# Reading a Binder Interface on a Bacterial Enoyl-CoA Hydratase, One Replacement at a Time

The target is an enoyl-CoA hydratase from Bacteria. Structures and outcomes here are computed, not measured: each effect on binding is a judgement drawn from how a structure prediction model scored the interface.

Target sequence: MIRKKFEDIQIREKVSFGKTITEADVFAFAGITADFNPIHVNAEFAQKSFFGKRVAHGMLTASLINQTLTNIGGLGTIHLTQTVKFLAPVFIGDTVTVVSEVAGKDPAKNRMTVKSSVTNQEGKAVLEGEALIMMPK

Starting binder design: SLFMRTEAGTEAYIRGLRRGMAYLEAESKRRPQYAKSNQKSLRRLAPALRMAERRLAEIRAAR

Backbone model:
């Protein structure tokens, strides 16, 4: 990961990233955030829930966007805003692919808008969002 | 793994994982009906924790 120049980043530039969501990932995220909602961590409870099995925290999936934003903006990029829409559950064992694309640039403020979509291993959309990031001067 | 590229990231992952496992242990005492299922989860998580600890040791040795 390197420093980048704002002018060298192009509108429509894309970064993609894939990750399998493991049981360990979900439990680590629960431990960091203190989100122990039993739909994420209790297999027996989740079996009886709407989803039928444990679901990853939606925000765990959303957090994978951050890695793509740093790849776009380079070392020192600051994440200013993030919208997120949760479209479908992500289960333990699913592989998700994040695609992030530069949608706009504001050179006066060194800022970019970045649109993100996340799909599972079946190509189903699970999450979408938009970020505002700022590069260091 | 993405979460275990740096020393600080690996330390945070290990702390989170240990806290999540401790939550399951405590839940099993509070709600014994989940103890069997939670033990299955803990059995899968134990080798994941050991792998994360090995990764941390590797990162520290390379410093």
């Amino acid at each position: 990961m390197i420093r980048k120049k704002f002018e060298d980043i192009q509108i429509r530039e894309k970064v993609s990233f894939g990750k399998t969501i493991t049981e360990a990932d979900v439990f680590a995220f629960a431990g960091i955030t203190a989100d122990f909602n039993p739909i994420h961590v209790n297999a027996e409870f989740a079996q009886k829930s709407f989803f039928g099995k444990r679901v990853a925290h939606g925000m765990l999936t959303a957090s994978l966007i951050n890695q793509t934003l740093t790849n776009i903006g380079g070392l020192g990029t600051i994440h200013l805003t993030q919208t997120v829409k949760f479209l479908a559950p992500v289960f333990i064992g699913d592989t998700v692919t994040v695609v992030s694309e530069v949608a706009g640039k504001d050179p006066a403020k060194n800022r970019m808008t970045v649109k993100s979509s996340v799909t599972n291993q079946e190509g189903k959309a699970v999450l979408e969002g938009e970020a505002l990031i700022m590069m260091p001067k | 793994s993405l979460f275990m590229r740096t020393e600080a990231g690996t330390e945070a992952y290990i702390r989170g994982l240990r806290r999540g496992m401790a939550y399951l242990e405590a839940e099993s005492k509070r709600r014994p009906q989940y103890a069997k299922s939670n033990q299955k989860s803990l059995r899968r998580l134990a080798p994941a924790l050991r792998m994360a600890e090995r990764r941390l040791a590797e990162i520290r040795a390379a410093r």

## 1. Y23->R

Problem: Y23 sits on the binder's first helix. What happens to predicted binding when Y23->R swaps its aromatic ring for a long, positively charged side chain?

Solution: The mutant is predicted to weaken binding by a large margin, so the starting design remains the working design. There, binder Y23 lies against target F36 and V41, an aromatic and an aliphatic residue. The model finds no trustworthy placement for the mutant, so R23 has no new contacts to read. A likely reason is that a charged side chain is a poor partner for two nonpolar ones.

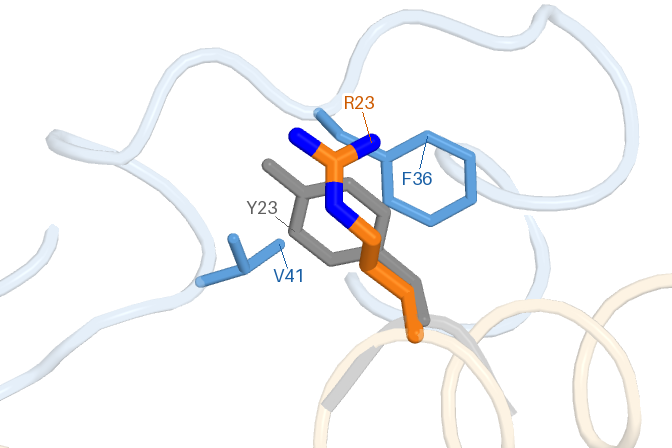
Close-up of Y23->R near target F36 and V41, with the old side chain in gray, the new one in orange and the target's residues in blue. The close-ups each come from a single predicted structure, whose polar contacts are dashed; only those that persist from model to model count as bonds in the text.

## 2. F3->W

Problem: F3 lies in the loop that leads into the binder's first helix. Is the larger aromatic ring of F3->W a good substitute?

Solution: This mutant underperforms the working design in silico, by a plain margin, and is not carried forward. F3 rests on target K19, D25 and L64. W3 keeps K19, moves from L64 to L60, and forms an H-bond to D25. Gaining that bond doesn't rescue the prediction. Perhaps the bulkier ring fits less well here, though the contacts alone don't settle it.

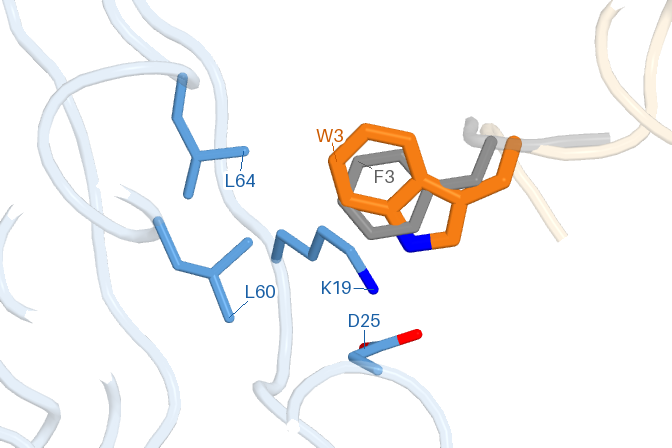
Close-up of F3->W with target K19, D25, L60 and L64.

## 3. G16->N and R44->E

Problem: Two replacements arrive together: G16->N on the first helix and R44->E on the second. One adds a polar side chain where there was none, and the other reverses a charge. What is their joint effect?

Solution: Predicted affinity decreases plainly, and the working design stays as it was. G16 only grazes the target, while N16 makes fuller contact with A28, G31 and I32. R44 forms a salt bridge with target E23, although it also sits near the positively charged R54. E44 instead places a negative charge beside E23. That repulsion probably contributes, but F3 also loses its contacts with K19, D25 and L64, and the pair can't be separated.

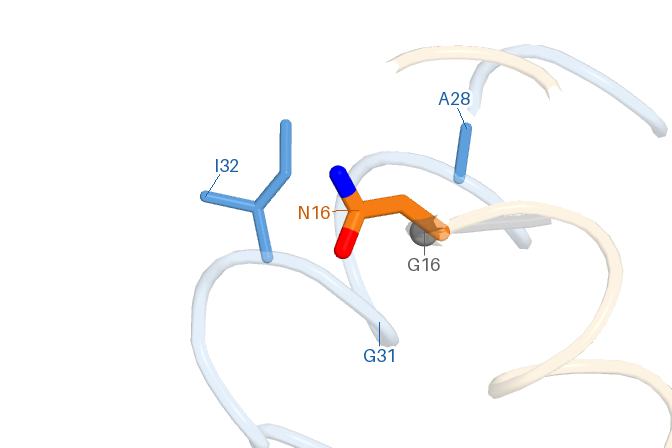
Close-up of G16->N with target A28, G31 and I32.

## 4. Y13->N and E27->L

Problem: Both replacements fall on the first helix. Y13->N trades an aromatic ring for a short polar side chain, and E27->L trades a charge for a greasy one. How does the mutant fare?

Solution: It is expected to hurt binding badly, and the working design is kept. Y13 packs against target A24, D25 and A28, and it H-bonds both to D25 and to D25's backbone. E27 H-bonds to N42. The model reaches no dependable pose for the mutant, so the fate of these contacts is unknown. N13 lacks the ring and L27 can't H-bond through its side chain; either loss could matter, and nothing here tells them apart.

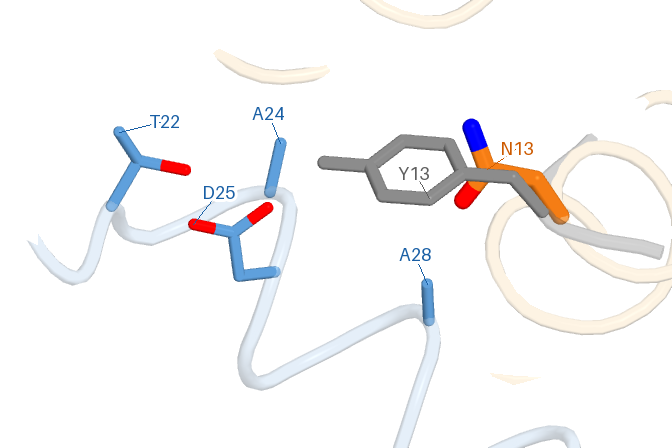
Close-up of Y13->N with target T22, A24, D25 and A28.

## 5. A12->S and G20->A

Problem: Here the changes are tiny. A12->S adds a hydroxyl and G20->A adds a methyl, both on the first helix. Can such small replacements register?

Solution: They do. The mutant outperforms its predecessor in silico and becomes the working design. S12 merely grazes target I32, just as A12 did. G20 has only light contact with F27, G31 and F36, whereas A20 settles firmly against F27. Elsewhere L2 gains K19, while Y23 loses V41, E27 loses its H-bond to N42 and L45 loses E23. The added methyl against an aromatic ring may help, but the two replacements were tried only together.

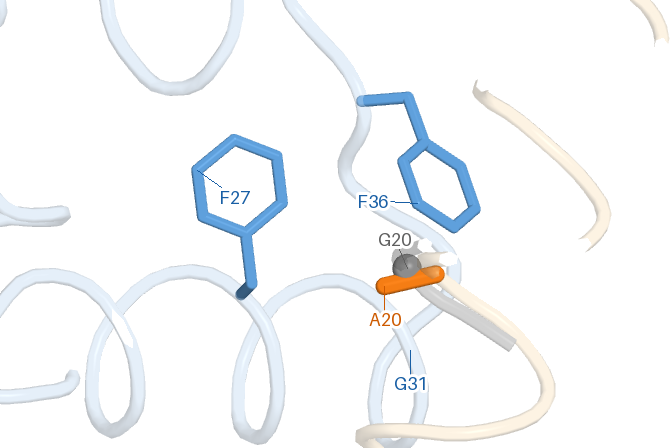
Close-up of G20->A with target F27, G31 and F36.

## 6. G16->F and S41->V

Problem: G16->F puts a large ring at the bare position on the first helix, and S41->V removes a hydroxyl from the second. Does more nonpolar surface help?

Solution: The mutant is predicted to weaken binding strongly, and the working design is unchanged. G16 lies close to target F27, A28, G31 and I32 without packing firmly on them, and S41 H-bonds to E23. No reliable pose emerges for the mutant. The ring of F16 may simply be too big for a spot that glycine fills, and V41 can't replace the serine's H-bond. Which matters more remains open.

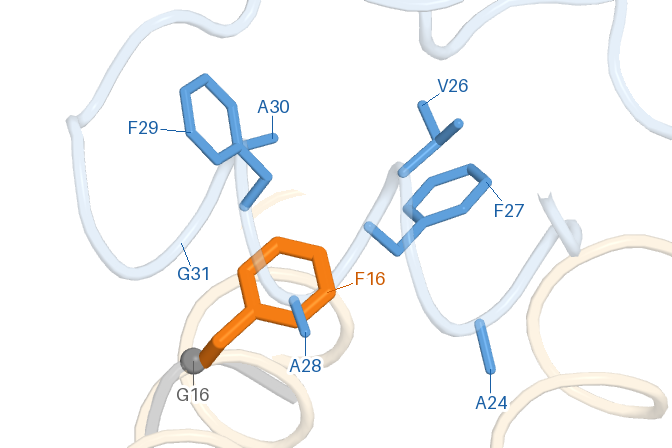
Close-up of G16->F, laid onto the earlier design's pose, with target A24, V26, F27, A28, F29, A30 and G31.

## 7. L17->Y

Problem: L17 is a mid-sized aliphatic residue on the first helix. Would the longer, aromatic side chain of L17->Y serve as well?

Solution: Predicted affinity drops sharply, so L17 stays in the working design. It packs on target A24 and A28, two small alanines. The mutant yields no pose worth trusting, so Y17's own contacts can't be described. Size is the natural suspect: tyrosine is larger than leucine and also brings a polar hydroxyl to a nonpolar patch.

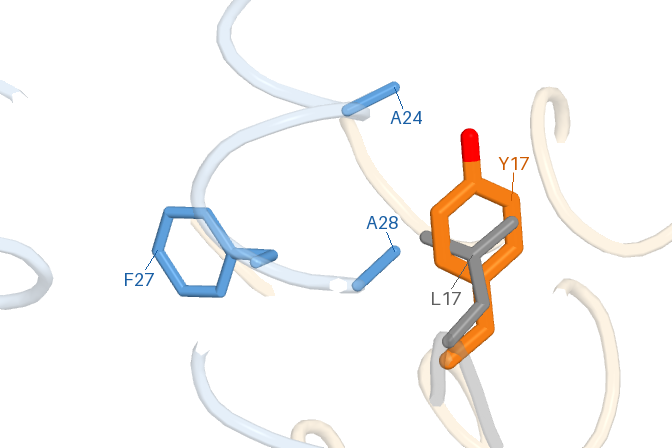
Close-up of L17->Y with target A24, F27 and A28.

## 8. Y34->F

Problem: On the second helix, Y34->F removes a single hydroxyl and leaves the ring in place. Does that one group count?

Solution: It appears to, since the mutant is predicted to bind less well, by a plain margin, and the working design holds. Y34 packs on target N42 and E44. F34 keeps N42 but loses E44. Both target residues are polar, so a ring with a hydroxyl probably suits them better than a bare one.

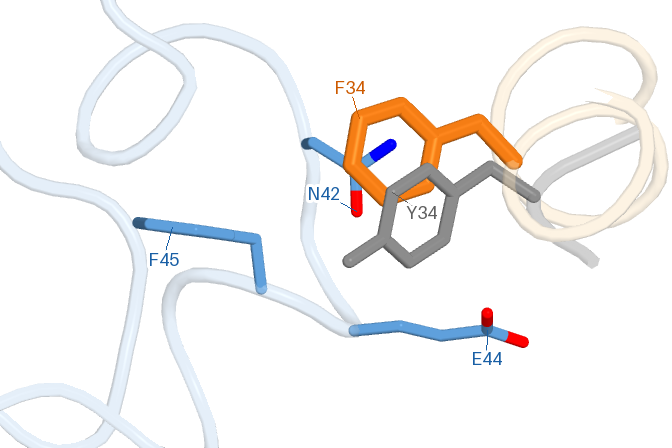
Close-up of Y34->F with target N42, E44 and F45.

## 9. L2->I

Problem: L2 sits in the loop near the start of the binder. L2->I keeps the same atoms but moves the branch closer to the backbone. Is that enough to shift the prediction?

Solution: It is expected to help, and I2 enters the working design. L2 packs on target F17 and K19. I2 holds both and adds Q67. This is a single replacement, so the plain gain belongs to it. A branched aliphatic side chain seems to suit this mixed surface, where an aromatic ring lies beside the carbon chain of a lysine.

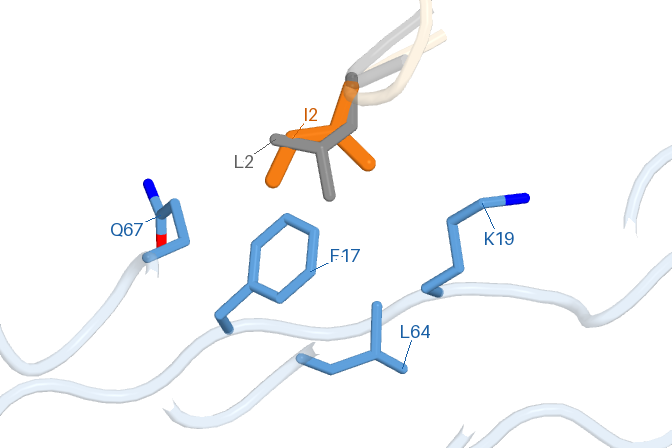
Close-up of L2->I with target F17, K19, L64 and Q67.

## 10. S37->L and S41->W

Problem: Two serines on the second helix change at once: S37->L and S41->W. Can nonpolar bulk take the place of small polar groups?

Solution: Not according to the model, which predicts much weaker binding; the working design carries on. S37 packs on target E44, and S41 lies lightly near E23, F27 and R54. The mutant has no pose that can be relied on. Large greasy side chains are doubtful company for charged residues such as E23, E44 and R54, though the two replacements can't be judged separately.

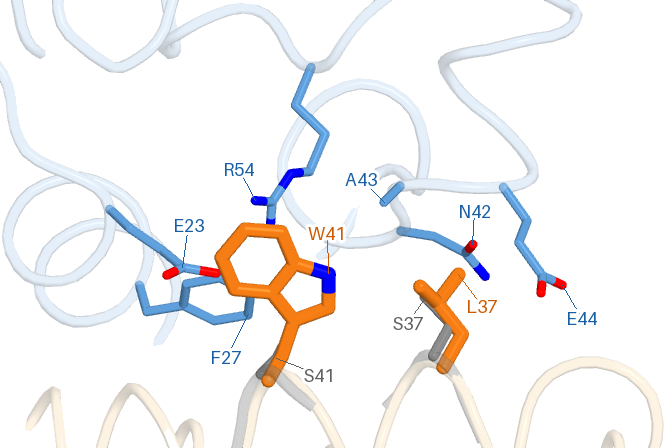
Close-up of S37->L and S41->W, laid onto the earlier design's pose, with target E23, F27, N42, A43, E44 and R54.

## 11. A48->V

Problem: A48, on the second helix, gains two methyl groups in A48->V. Does a slightly larger aliphatic residue improve the fit?

Solution: The mutant underperforms in silico, plainly, and A48 is retained. A48 only brushes target A24, while V48 packs on it properly. On contacts alone this looks like an improvement, so the listed contacts don't explain the result. It is a useful warning that more touching is not the same as better predicted binding.

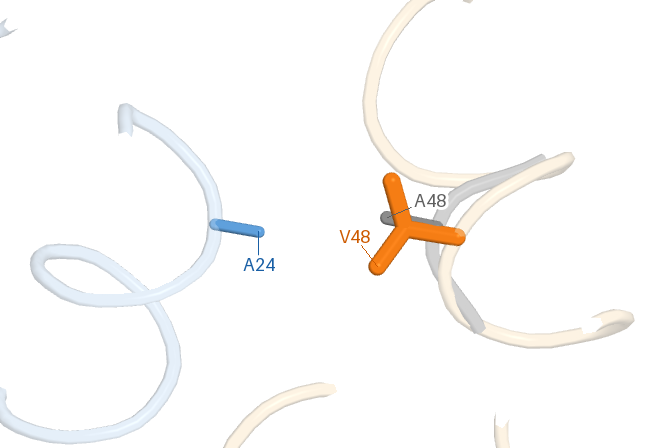
Close-up of A48->V with target A24.

## 12. I2->V and L24->I

Problem: Two aliphatic swaps come together. I2->V trims a methyl in the loop, and L24->I shifts a branch on the first helix. What do they do jointly?

Solution: Predicted affinity increases plainly, and both are carried into the working design. V2 keeps target F17 and K19 but gives up Q67. I24 packs on F27, as L24 did. Further along, S37 gains an H-bond to the backbone of A43, N38 one to N42, and S41 one to R54, while Y34 loses E44 and R44 no longer packs on E23. The new H-bonds may account for the gain, but no mutant isolates either replacement.

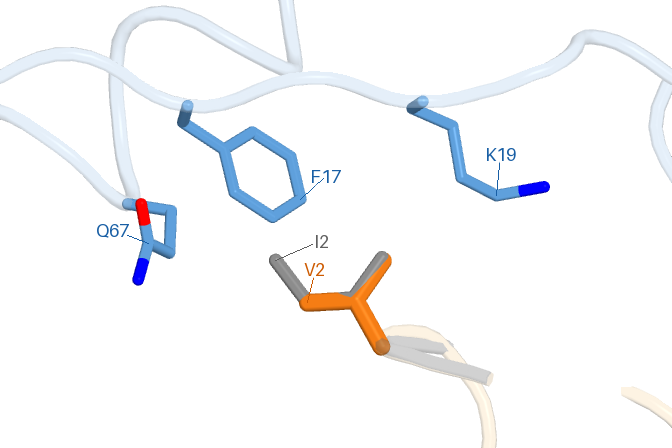
Close-up of I2->V with target F17, K19 and Q67.

## 13. S37->K

Problem: S37 on the second helix now H-bonds to the target's backbone. S37->K offers a longer, positively charged side chain. Is longer reach an advantage?

Solution: The mutant is predicted to bind far less well, and S37 stays. The H-bond from S37 to the backbone of target A43 disappears. K37 packs on A43 and E44 and H-bonds to Q47, yet N38 also loses its H-bond to N42. The new contacts evidently don't compensate in the model, perhaps because a long charged chain disturbs what a small serine leaves intact.

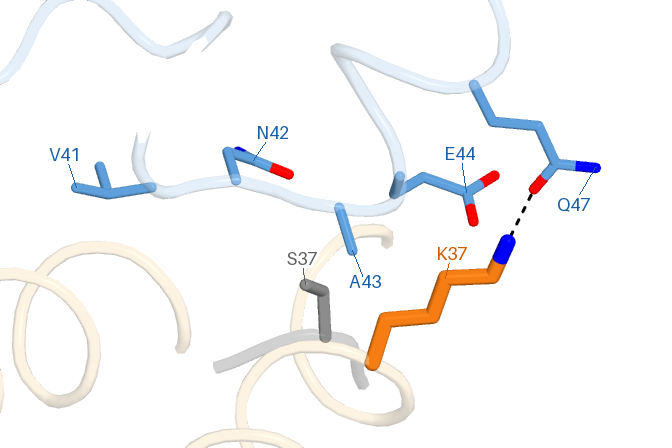
Close-up of S37->K with target V41, N42, A43, E44 and Q47.

## 14. K36->E and S37->I

Problem: Neighbors on the second helix change together: K36->E reverses a charge, and S37->I swaps a small polar side chain for a branched aliphatic one. How does the pair score?

Solution: It is expected to hurt binding severely, so the working design is kept. K36 only grazes target E44, and E36 has no lasting contact. I37 packs on A43 but can't make the serine's H-bond to A43's backbone. Y34 gains E44 and loses F45, while N38 loses its H-bond to N42 and S41 its H-bond to R54. Lost H-bonds are a plausible cause, with the share of each replacement unknown.

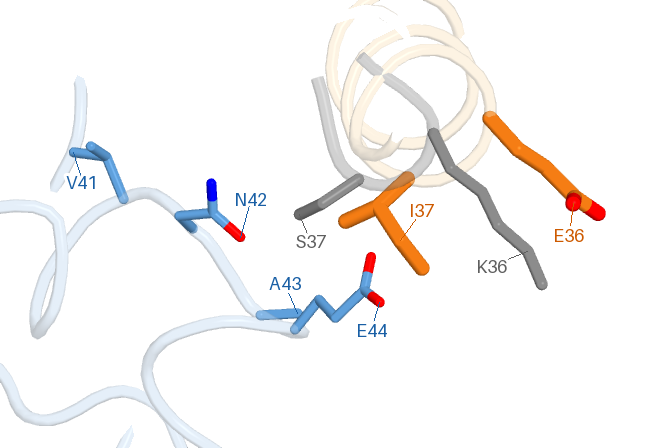
Close-up of K36->E and S37->I with target V41, N42, A43 and E44.

## 15. L17->A

Problem: L17 on the first helix has been tested with a larger residue. What does the smaller side chain of L17->A do?

Solution: Predicted binding again falls by a large margin, and L17 remains. In the working design L17 packs on target A24, F27 and A28; A17 reaches only A28. R19 gains F36, but S37 loses its H-bond to A43's backbone. Alanine is probably too short to fill the space that leucine occupies.

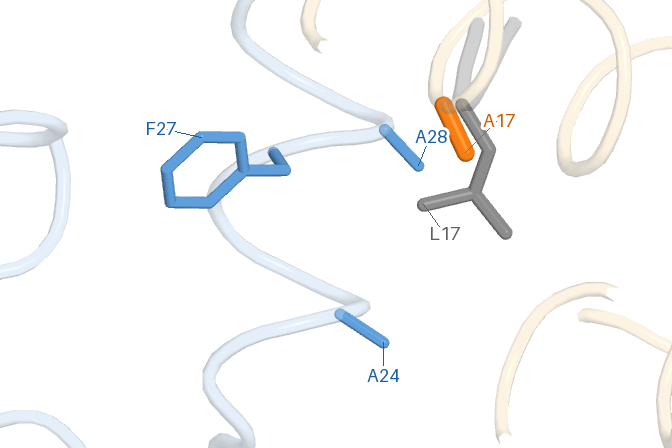
Close-up of L17->A with target A24, F27 and A28.

## 16. R5->K and R44->Q

Problem: R5->K, in the loop, preserves a positive charge. R44->Q, on the second helix, removes one but stays polar. What is the combined effect?

Solution: The mutant is predicted to weaken binding greatly, and the working design is unchanged. R5 just grazes target Q67, and K5 has no steady contact. R44 forms a salt bridge with E23 that neutral Q44 can't make; Q44 only skims E23. S37 also trades its H-bond to A43's backbone for one to N42. Losing the salt bridge is the likelier cause, but R5->K was not tested alone.

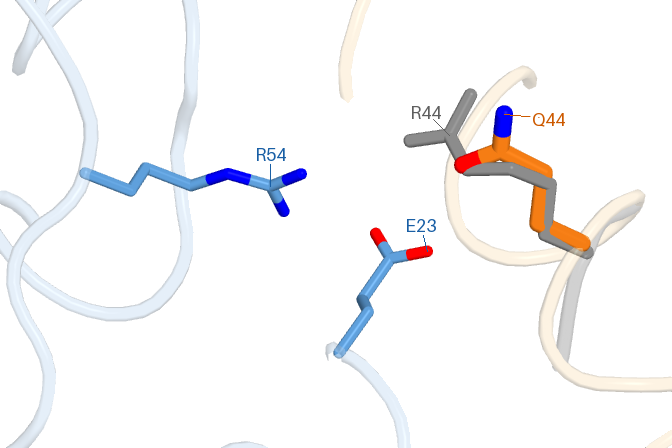
Close-up of R44->Q with target E23 and R54.

## 17. Y13->W and L17->A

Problem: Y13->W exchanges one aromatic residue for a larger one, while L17->A shortens a neighbor on the same face of the first helix. Can the bigger ring make up for the smaller side chain?

Solution: Apparently not: the mutant underperforms by a large margin in silico and is set aside. W13 keeps target A24, A28 and an H-bond to D25, but loses its packing on D25 and the H-bond to D25's backbone. A17 barely meets A28, and L45 loses E23. Since L17->A is predicted to be very harmful alone, this result says little about W13 itself.

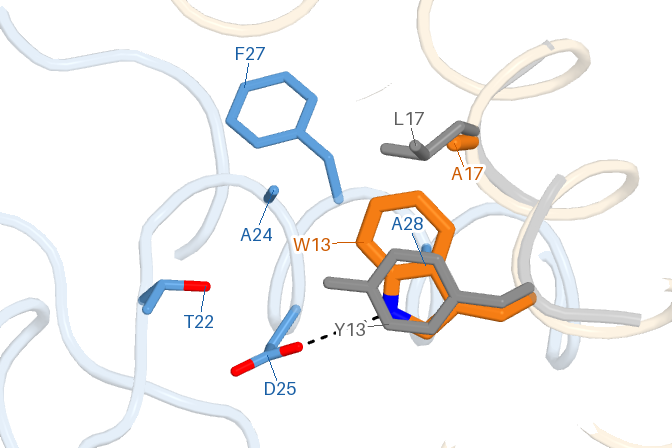
Close-up of Y13->W and L17->A with target T22, A24, D25, F27 and A28.

## 18. A20->E and R44->E

Problem: Both replacements introduce a negative charge, A20->E on the first helix and R44->E on the second. How does the interface respond?

Solution: Predicted affinity decreases greatly, and the working design stands. A20 packs on target F27, and R44 holds its salt bridge with E23. The model gives no confident placement for the mutant. A charged side chain is a poor match for F27's ring, and a glutamate at 44 would lose the attraction to E23. Either could contribute, and the trial doesn't divide the blame.

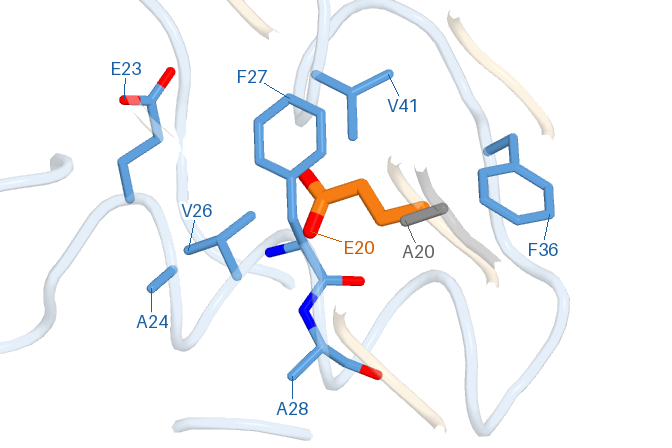
Close-up of A20->E, laid onto the earlier design's pose, with target E23, A24, V26, F27, A28, F36 and V41.

## 19. F3->E and S41->Y

Problem: F3->E replaces an aromatic ring in the loop with a negative charge, and S41->Y puts a ring on the second helix in place of a small hydroxyl-bearing side chain. What is the outcome?

Solution: The pair is predicted to be far worse for binding, so the working design survives. F3 packs on target K19, D25, L60 and L64; E3 keeps no steady contact. S41 gives up H-bonds to E23 and R54, while Y41 packs on F27 and H-bonds to A43's backbone. V2 also loses K19, and Y13 loses A24. The loss of F3's nonpolar packing probably matters, though S41->Y may share the blame.

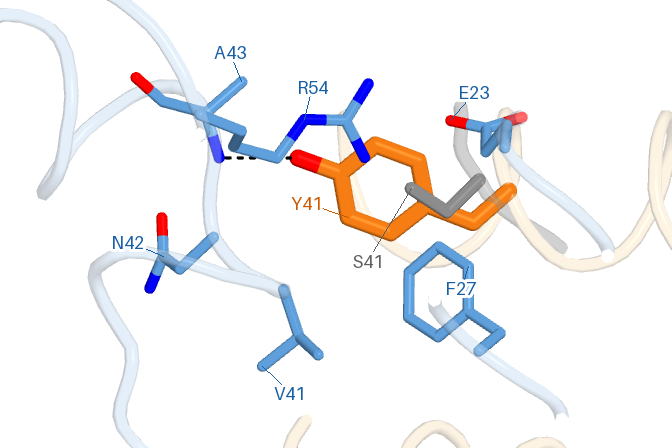
Close-up of S41->Y with target E23, F27, V41, N42, A43 and R54.

## The final design

The best design overall is the mutant that brought in V2 and I24, built on the earlier S12 and A20. It differs from the start by L2->V, A12->S, G20->A and L24->I, and its predicted binding is far better than the start's.

Final binder design: SVFMRTEAGTESYIRGLRRAMAYIEAESKRRPQYAKSNQKSLRRLAPALRMAERRLAEIRAAR

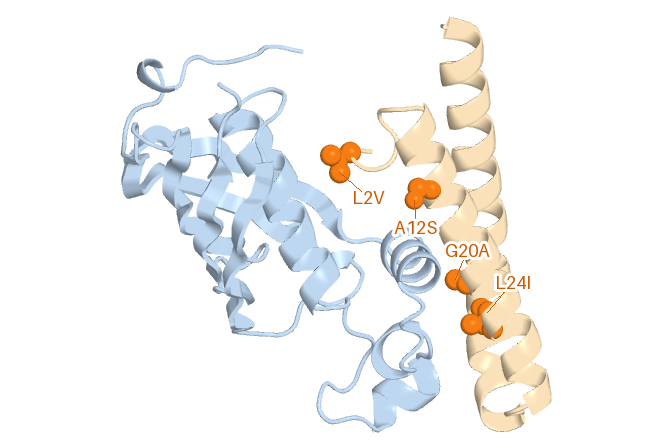
The whole final complex, with the target in pale blue, the binder in pale orange, and the side chains that differ from the start as orange spheres.

## What this target wants from a binder

The predictions favor a nonpolar core on the first helix. Position 17 has the clearest case: leucine packs on target A24, F27 and A28, and both a larger and a smaller residue are predicted to be much worse. Position 23 favors an aromatic side chain against F36 over a charged one. At 20, small alanine sits well on F27, and at 24 a branched aliphatic does the same, though neither was tested alone.

In the loop, position 2 favors a branched aliphatic against F17 and K19, and position 3 favors phenylalanine over tryptophan. Glutamate at 3 also fared badly, but with a second change beside it.

The polar contacts call for more exact chemistry. Y13 bonds with D25, and Y34 benefits from its hydroxyl. S37 is best left as serine: lysine alone is predicted to be far worse, and leucine and isoleucine fared no better in pairs. S41, which H-bonds to E23 and R54, and R44, which pairs with E23, look worth keeping, but their replacements were always tested in company.

What to avoid, then, is charge against the nonpolar patch, bulk in place of the small serines, and negative charge facing E23. Extra bulk at 16 is also suspect, though unproven. Above all, don't count contacts alone: A48->V gained one and was still predicted to bind less well.